A minibinder against erythropoietin

The target is erythropoietin from a perching bird (Passeriformes), possibly a single domain of it.

Target sequence: MERFILEARDAERGTAGCGPHCDLPEAVAVPDPGVNFNLWRSLDAGSRAQEVARGQAALAAAVLRARELLRDPRVRPSLDRAYGAARSLARLLRGLPAPAPPPASPPAPVRVRTLPRLLGVLSRFLRGKVRLYLADTCPR

Starting binder sequence: NYSLEELIKLEIIKIEKLEDSEESEEDIEELAKEFKDHLYILAESFKEDDGEMEVTDNGISYRLTFKAQQ

In silico complex, binder last:
């Protein structure tokens, strides 16, 4: 887990202070990285696994979309790092053994219009929901 | 090493309500009491770098601001 957080952090830092070449020509939908504590506590382990796996798959797709939209070589290393980390984690999370309950009220997507904002969402999702899921699933 | 209360006193975690509130101190104290372990885990995920994120509890949104530890 720490490796993915470091990769996302480094990708986010690589876009610090970038200008218009980090503007997305269209808004990209991402999951809300914020944590609703009451909702989180009300979910069973399978529902938490589903939310984390769906959210990470959406983030991998969003980073891939951003890579298609932004062709500037100055941001390519950050996009490649972020996509590699996001895709690898999305694959690992799809292997989680959880029955798929009927969808509850899915969280509303957030729309981002810049690469730094997109990578900030990826970073917060990893540090928040993913880390909380692993902590709850693997208590010490 | 540090309890959540100590992290707040050291300004390693700052908890702020995002919307208006005359009672923000009470709501923040209740959040810290009820979700101590979760807040600690979130703070640990920022131990090597400063950052912020949002959480929601009972319909109230908060900004958590984290300062890198050490």
């Amino acid at each position: 887990m720490e490796r993915f957080i470091l990769e996302a952090r480094d990708a986010e830092r690589g876009t610090a202070g970038c200008g218009p070449h980090c503007d997305l020509p269209e808004a990209v939908a991402v999951p809300d990285p914020g944590v609703n504590f009451n909702l989180w506590r009300s979910l069973d382990a399978g529902s938490r696994a589903q939310e984390v796996a769906r959210g990470q798959a959406a983030l991998a797709a969003a980073v891939l979309r951003a890579r298609e939209l932004l062709r500037d070589p100055r941001v390519r290393p950050s996009l490649d790092r972020a996509y590699g980390a996001a895709r690898s984690l999305a694959r690992l999370l799809r292997g989680l053994p959880a029955p798929a309950p009927p969808p509850a009220s899915p969280p509303a997507p957030v729309r981002v219009r810049t690469l730094p904002r997109l990578l900030g969402v990826l970073s917060r999702f990893l540090r928040g929901k993913v880390r909380l899921y692993l902590a709850d699933t693997c208590p010490r | 090493n540090y309890s959540l209360e100590e992290l707040i006193k050291l300004e390693i975690i700052k908890i702020e309500k995002l919307e208006d509130s005359e009672e923000s101190e009470e709501d923040i104290e209740e959040l810290a009491k009820e979700f101590k372990d979760h807040l600690y885990i979130l703070a640990e995920s920022f131990k090597e770098d400063d950052g912020e994120m949002e959480v929601t509890d009972n319909g109230i949104s908060y900004r958590l601001t984290f300062k890198a530890q050490q």

All structures and affinities described here are computed predictions, with no measurement behind them.

Round 1 puts H38F/E48D into the starting binder, and predicted affinity is higher. In the binder's second helix, F38 keeps the histidine's contacts with target F37 and L132 and adds target W40 and R41. In the following loop, D48 retains the salt bridge to target R9. Broader packing or the shorter acid could be responsible. This variant becomes the current lead.

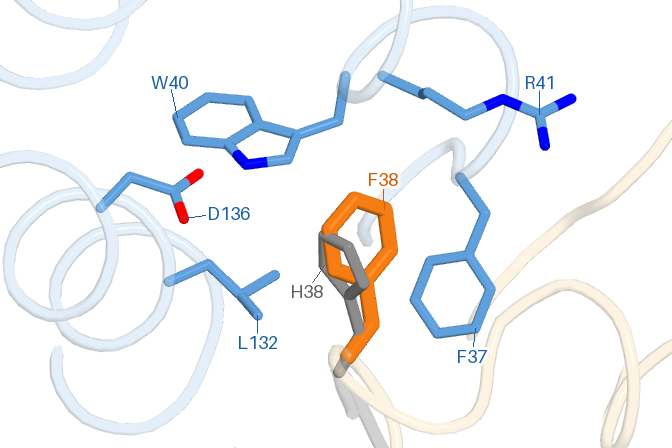
H38F beside target F37, W40, R41 and L132, with the old side chain gray, the new one orange and target residues blue. These views use one predicted model apiece and draw its polar contacts as dashes; the text follows the consensus of the predictions, so the two can differ.

Round 2, F35H/F38A, leaves predicted affinity about the same, and the current lead stays. Both helix positions now touch only target F37, giving up target N38, W40, R41 and L132 between them. The contacts do not explain this tolerance, but neither phenylalanine appears indispensable.

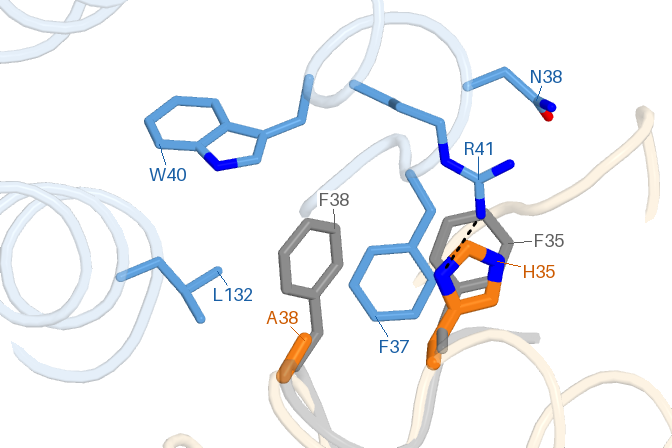
F38A and F35H near target F37, N38, W40, R41 and L132.

With L31A/G51V/M53Y in round 3, predicted affinity is much lower. On the binder's second strand, V51 rests against target R124, while Y53 hydrogen-bonds to the backbone of target P33 and fills a site the methionine only grazed. In the helix, A31 no longer reaches target F37, and binder E34 and F35 lose packing against target R41. The bulkier strand may gain its contacts at the helix's expense.

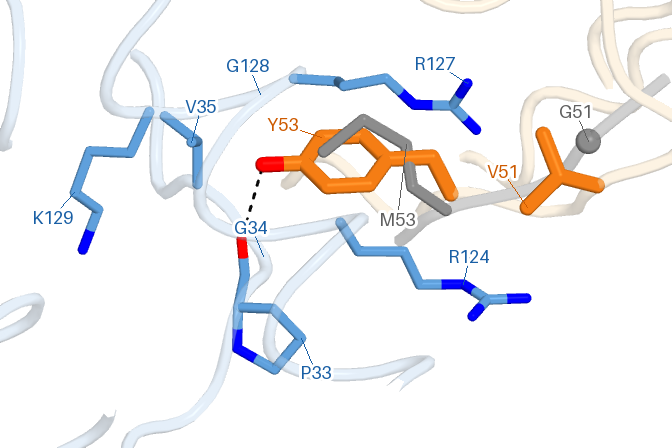
M53Y and G51V among target P33, G34, V35, R124 and G128.

Round 4 tries F46D/D48Q/D57H, which also gives much lower predicted affinity. The binder shifts on the target. At the helix end, D46 trades the ring's packing on target R127 for a salt bridge to target R9, which Q48 releases. On the strand, H57 exchanges a hydrogen bond to target N38 for contact with target F37. Relocating the acid may draw the binder into a poorer position.

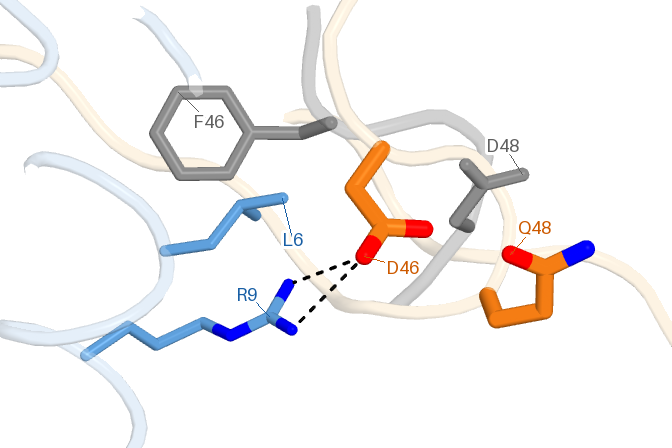
F46D and D48Q near target L6 and R9, with the old binder overlaid on the new pose.

Predicted affinity is lower for L31K/E34R in round 5. K31 loses the leucine's contact with target F37. R34 hydrogen-bonds to target R41 through its backbone, but places a positive charge where glutamate formed a salt bridge. Repulsion between this part of the helix and the target plausibly contributes.

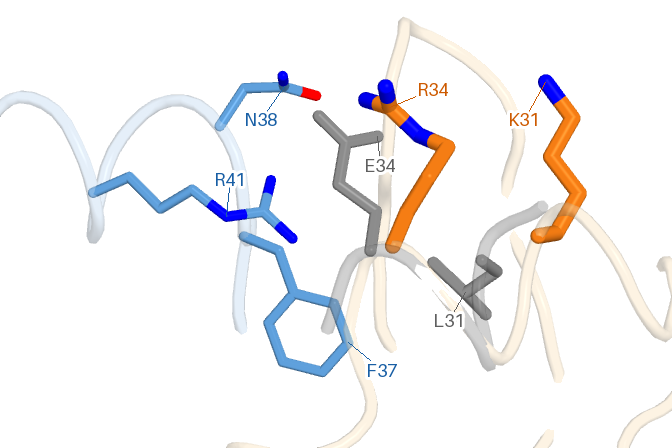
E34R and L31K beside target F37, N38 and R41.

Round 6 introduces L31Q/D49P, and predicted affinity is far lower. No reliable bound arrangement emerges, so the new contacts are unknown. In the current lead, L31 touches target F37 and loop residue D49 pairs with target R13 and R127. Proline removes that charge and may also distort the loop.

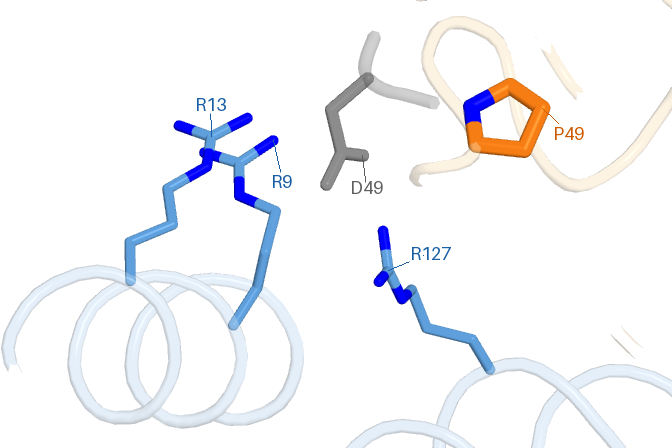
D49P overlaid on the earlier design's pose, near target R9, R13 and R127.

In round 7, D48E/D57H lowers predicted affinity. The longer loop acid still pairs with target R9, whereas H57 merely brushes target N38, to which the aspartate was hydrogen-bonded. That weakened strand contact is a possible cause, although a preference for aspartate at binder position 48 would also agree with round 1.

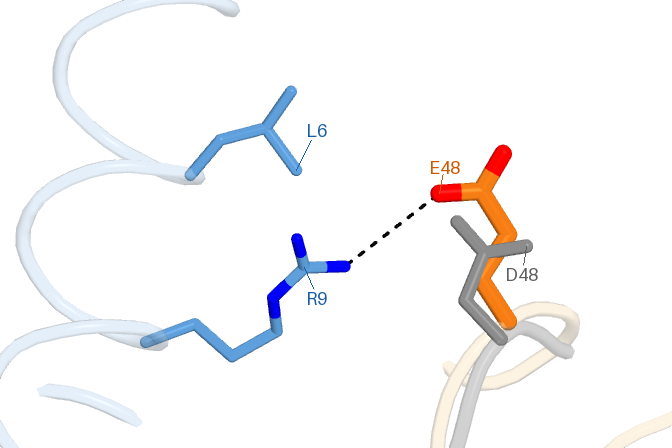
D48E beside target L6 and R9.

Round 8 brings F35N/D49E/D57F and higher predicted affinity. N35 stays against target F37 and hydrogen-bonds to target R41, whose salt bridge passes from binder E34 to binder D37. E49 keeps both bridges to target R13 and R127, despite approaching the like charge of target E12. F57 packs against target N38, perhaps compensating for the lost hydrogen bond as histidine did not. All three mutations enter the current lead, their separate effects unresolved.

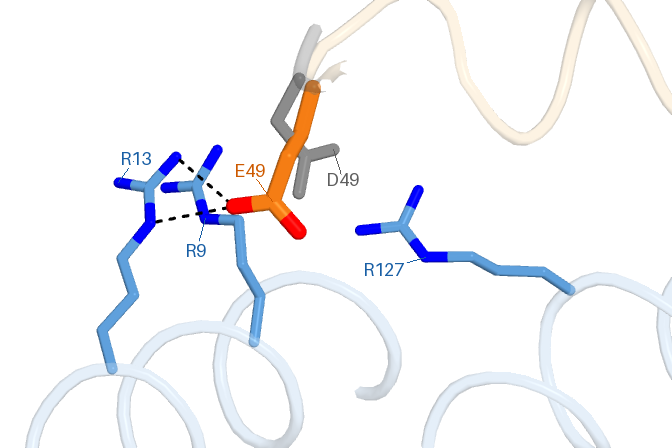
D49E among target R9, R13 and R127.

L31T/E44D, in round 9, makes no appreciable difference to predicted affinity and is not kept. Along the helix, T31 loses contact with target F37, and the acid at binder position 44 switches partners from target R140 to R131 while nearing target E2. The changes may each be neutral, or may cancel.

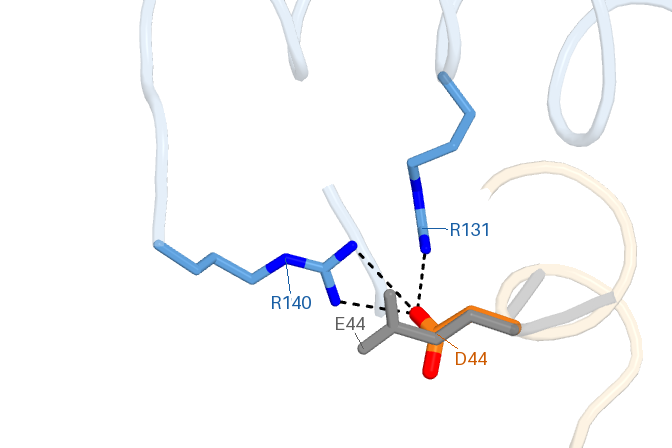
E44D with target R131 and R140.

Round 10 tests D37K/F46Y, with predicted affinity again essentially unchanged. Reversing the charge at binder position 37 replaces a salt bridge to target R41 with one to target D136, possibly an even exchange. Y46 lies against target R127 as phenylalanine did, though no longer against target R124. The current lead stands.

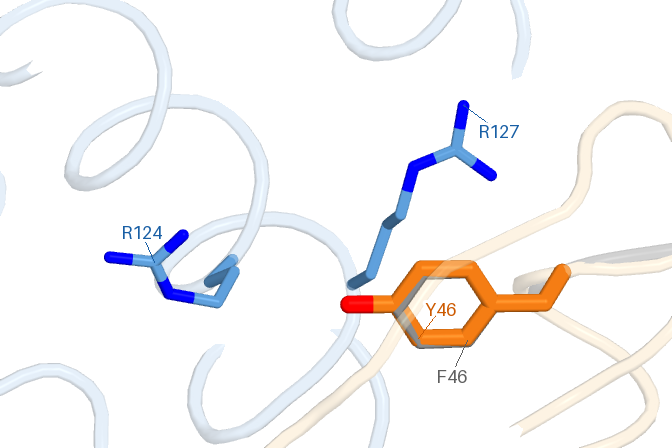
F46Y beside target R124 and R127.

For L39A/F46E in round 11, predicted affinity is much lower. The binder cannot be placed with confidence. The mutations remove two large helix side chains, one that touched target F37 and one that lay against target R124 and R127. Together with round 4, this suggests that an acid is a poor substitute for the ring at binder position 46, even beside arginines, although neither round isolates it.

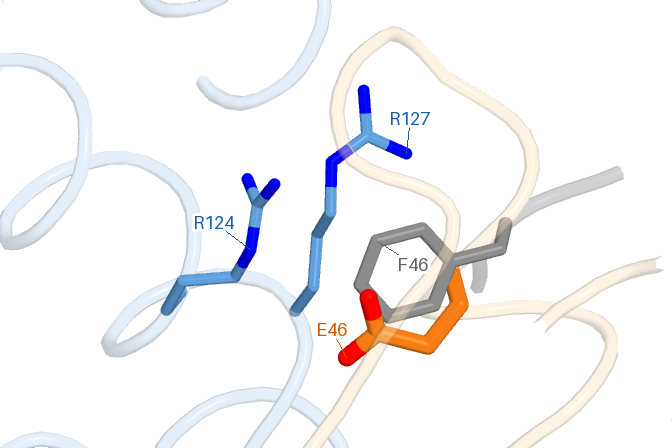
F46E overlaid on the earlier design's pose, near target R124 and R127.

Round 12 applies E49D/M53Q/F57Y, and predicted affinity comes out lower. D49 adds a salt bridge to target R9, but its binder neighbour D48 loses bridges to target R9 and R127. On the strand, Q53 swaps packing on target G128 for a hydrogen bond to the backbone of target R124, and Y57 remains against target N38. The two loop aspartates may be competing for the same arginines.

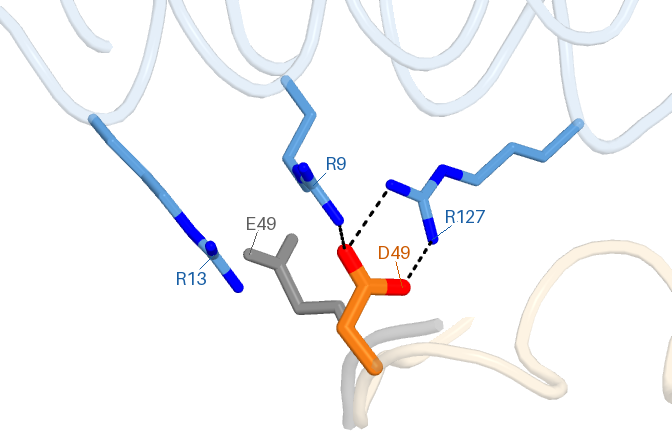
E49D among target R9, R13 and R127.

S45L/E49I/T56R gives lower predicted affinity in round 13. In the helix, L45 abandons the serine's hydrogen bonds with target R127 and lies against target R131 and A135. I49 still touches target R9 but cannot form the glutamate's salt bridges. R56 preserves the strand's backbone pairing and gains a bridge to target D32, apparently too little to offset these polar losses.

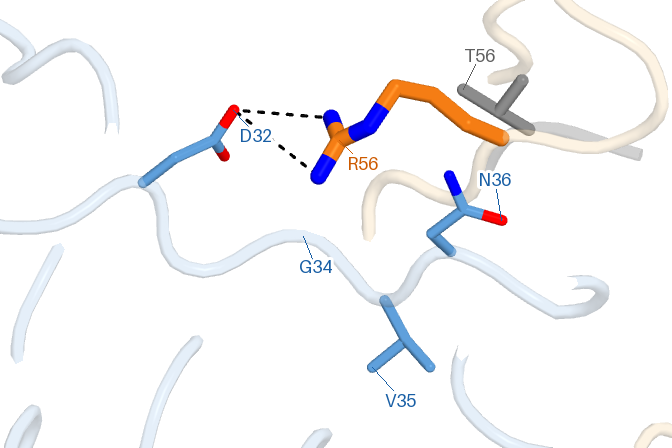
T56R near target D32, G34, V35 and N36.

Round 14 combines F46Y/M53Q/T56I, and predicted affinity is higher. Y46 keeps a ring on target R127, and Q53 leaves target G128 to pack against target R124 and hydrogen-bond to its backbone. I56, like threonine, pairs with the backbone of target V35 and F37 and touches target N36. Only T56I is untried before this round, and its branched side chain suits a strand, but the changed combination prevents crediting it alone. The variant becomes the current lead.

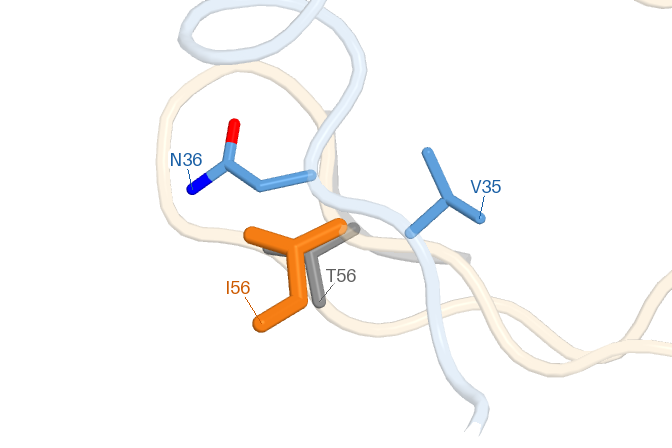
T56I beside target V35 and N36.

Predicted affinity is higher again with L4I/E44D in round 15. Binder position 4, in the first helix, has no lasting target contact with either side chain. D44 forms a salt bridge with target R131, which the glutamate in this background scarcely reached. That bridge is a plausible cause, though E44D brought no gain alongside L31T and an indirect effect of I4 remains possible. Both mutations are carried forward.

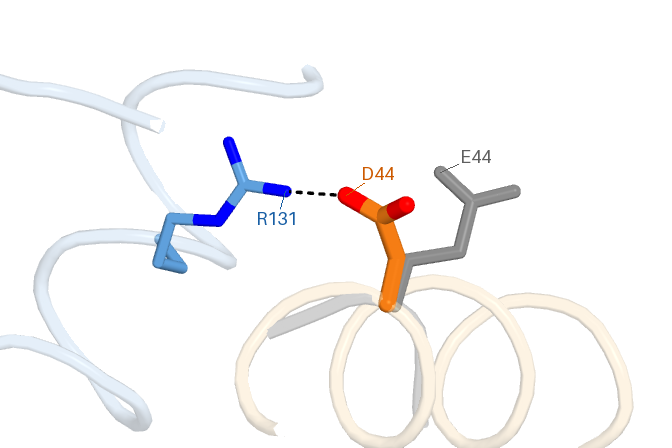
E44D beside target R131.

Round 16, L31Y/Q53R, yields far lower predicted affinity. There is no dependable model of this complex. Previously, binder L31 only skimmed target F37, and binder Q53 hydrogen-bonded to the backbone of target R124. An arginine there would add bulk and positive charge to an already basic patch, though the larger residue in the helix could also interfere.

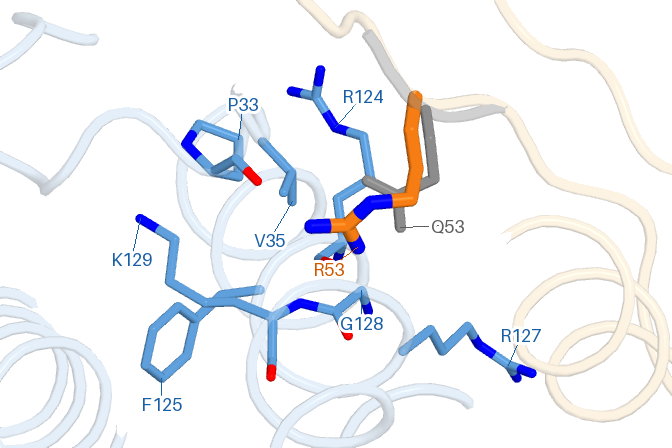
Q53R overlaid on the earlier design's pose, among target P33, V35, R124, R127 and K129.

In round 17, Y46F/E49D/F57Y lowers predicted affinity. The binder's rings at 46 and 57 keep their respective contacts with target R127 and N38. D49 gains a bridge to target R127, while binder D48 again loses its bridges to target R9 and R127. This echoes round 12, but F57Y accompanies E49D both times, so either may be responsible.

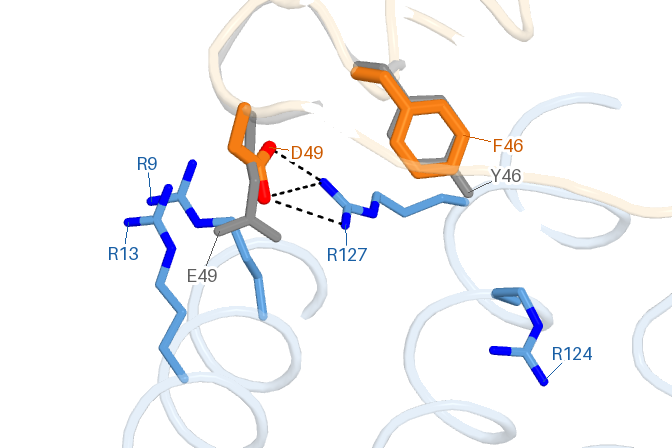
E49D and Y46F near target R9, R13, R124 and R127.

The best design is the lead from round 15, carrying L4I/F35N/H38F/E44D/F46Y/E48D/D49E/M53Q/T56I/D57F. Its predicted affinity is far higher than that of the starting binder, and its interface is modelled with confidence.

Final binder sequence: NYSIEELIKLEIIKIEKLEDSEESEEDIEELAKENKDFLYILADSYKDEDGEQEVIFNGISYRLTFKAQQ

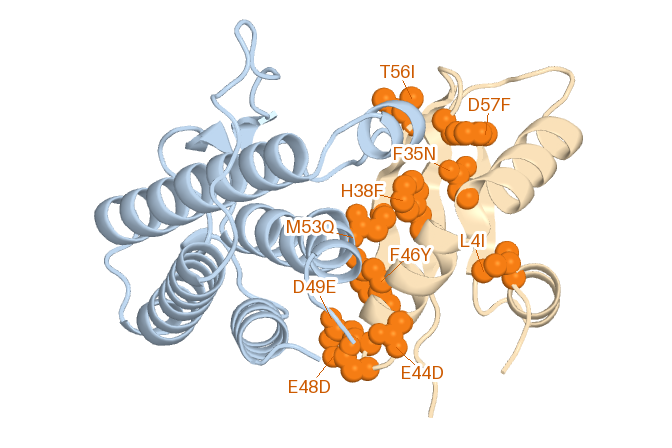
The whole final complex, with the target pale blue, the binder pale orange and side chains that differ from the start as orange spheres.

The predictions favor a binder that covers target F37 and L132 with nonpolar side chains, here F38, I41, L42 and V55, although alanine at 38 is tolerated alongside F35H. Binder strand positions 54 and 56 pair with the target backbone at V35 and F37. The best combination has isoleucine at 56, phenylalanine at 57 against target N38, and glutamine at 53 reaching the backbone of target R124.

Around this core, the predictions favor acidic and polar partners for the target's arginines: binder N35 and D37 for R41, binder D44 for R131, and binder D48 and E49 for R9, R13 and R127. Target R127 is also best served by a small hydrogen-bonding serine at binder position 45 and an aromatic ring at 46.

The changes to avoid, each seen only in combination, are an acid at binder position 46, loss of charge at 48 or 49, arginine at 34 or 53, leucine at 45, histidine at 57, added bulk at both 51 and 53, and E49D with F57Y. A new contact is no assurance of higher predicted affinity, especially when existing ones are lost to make it.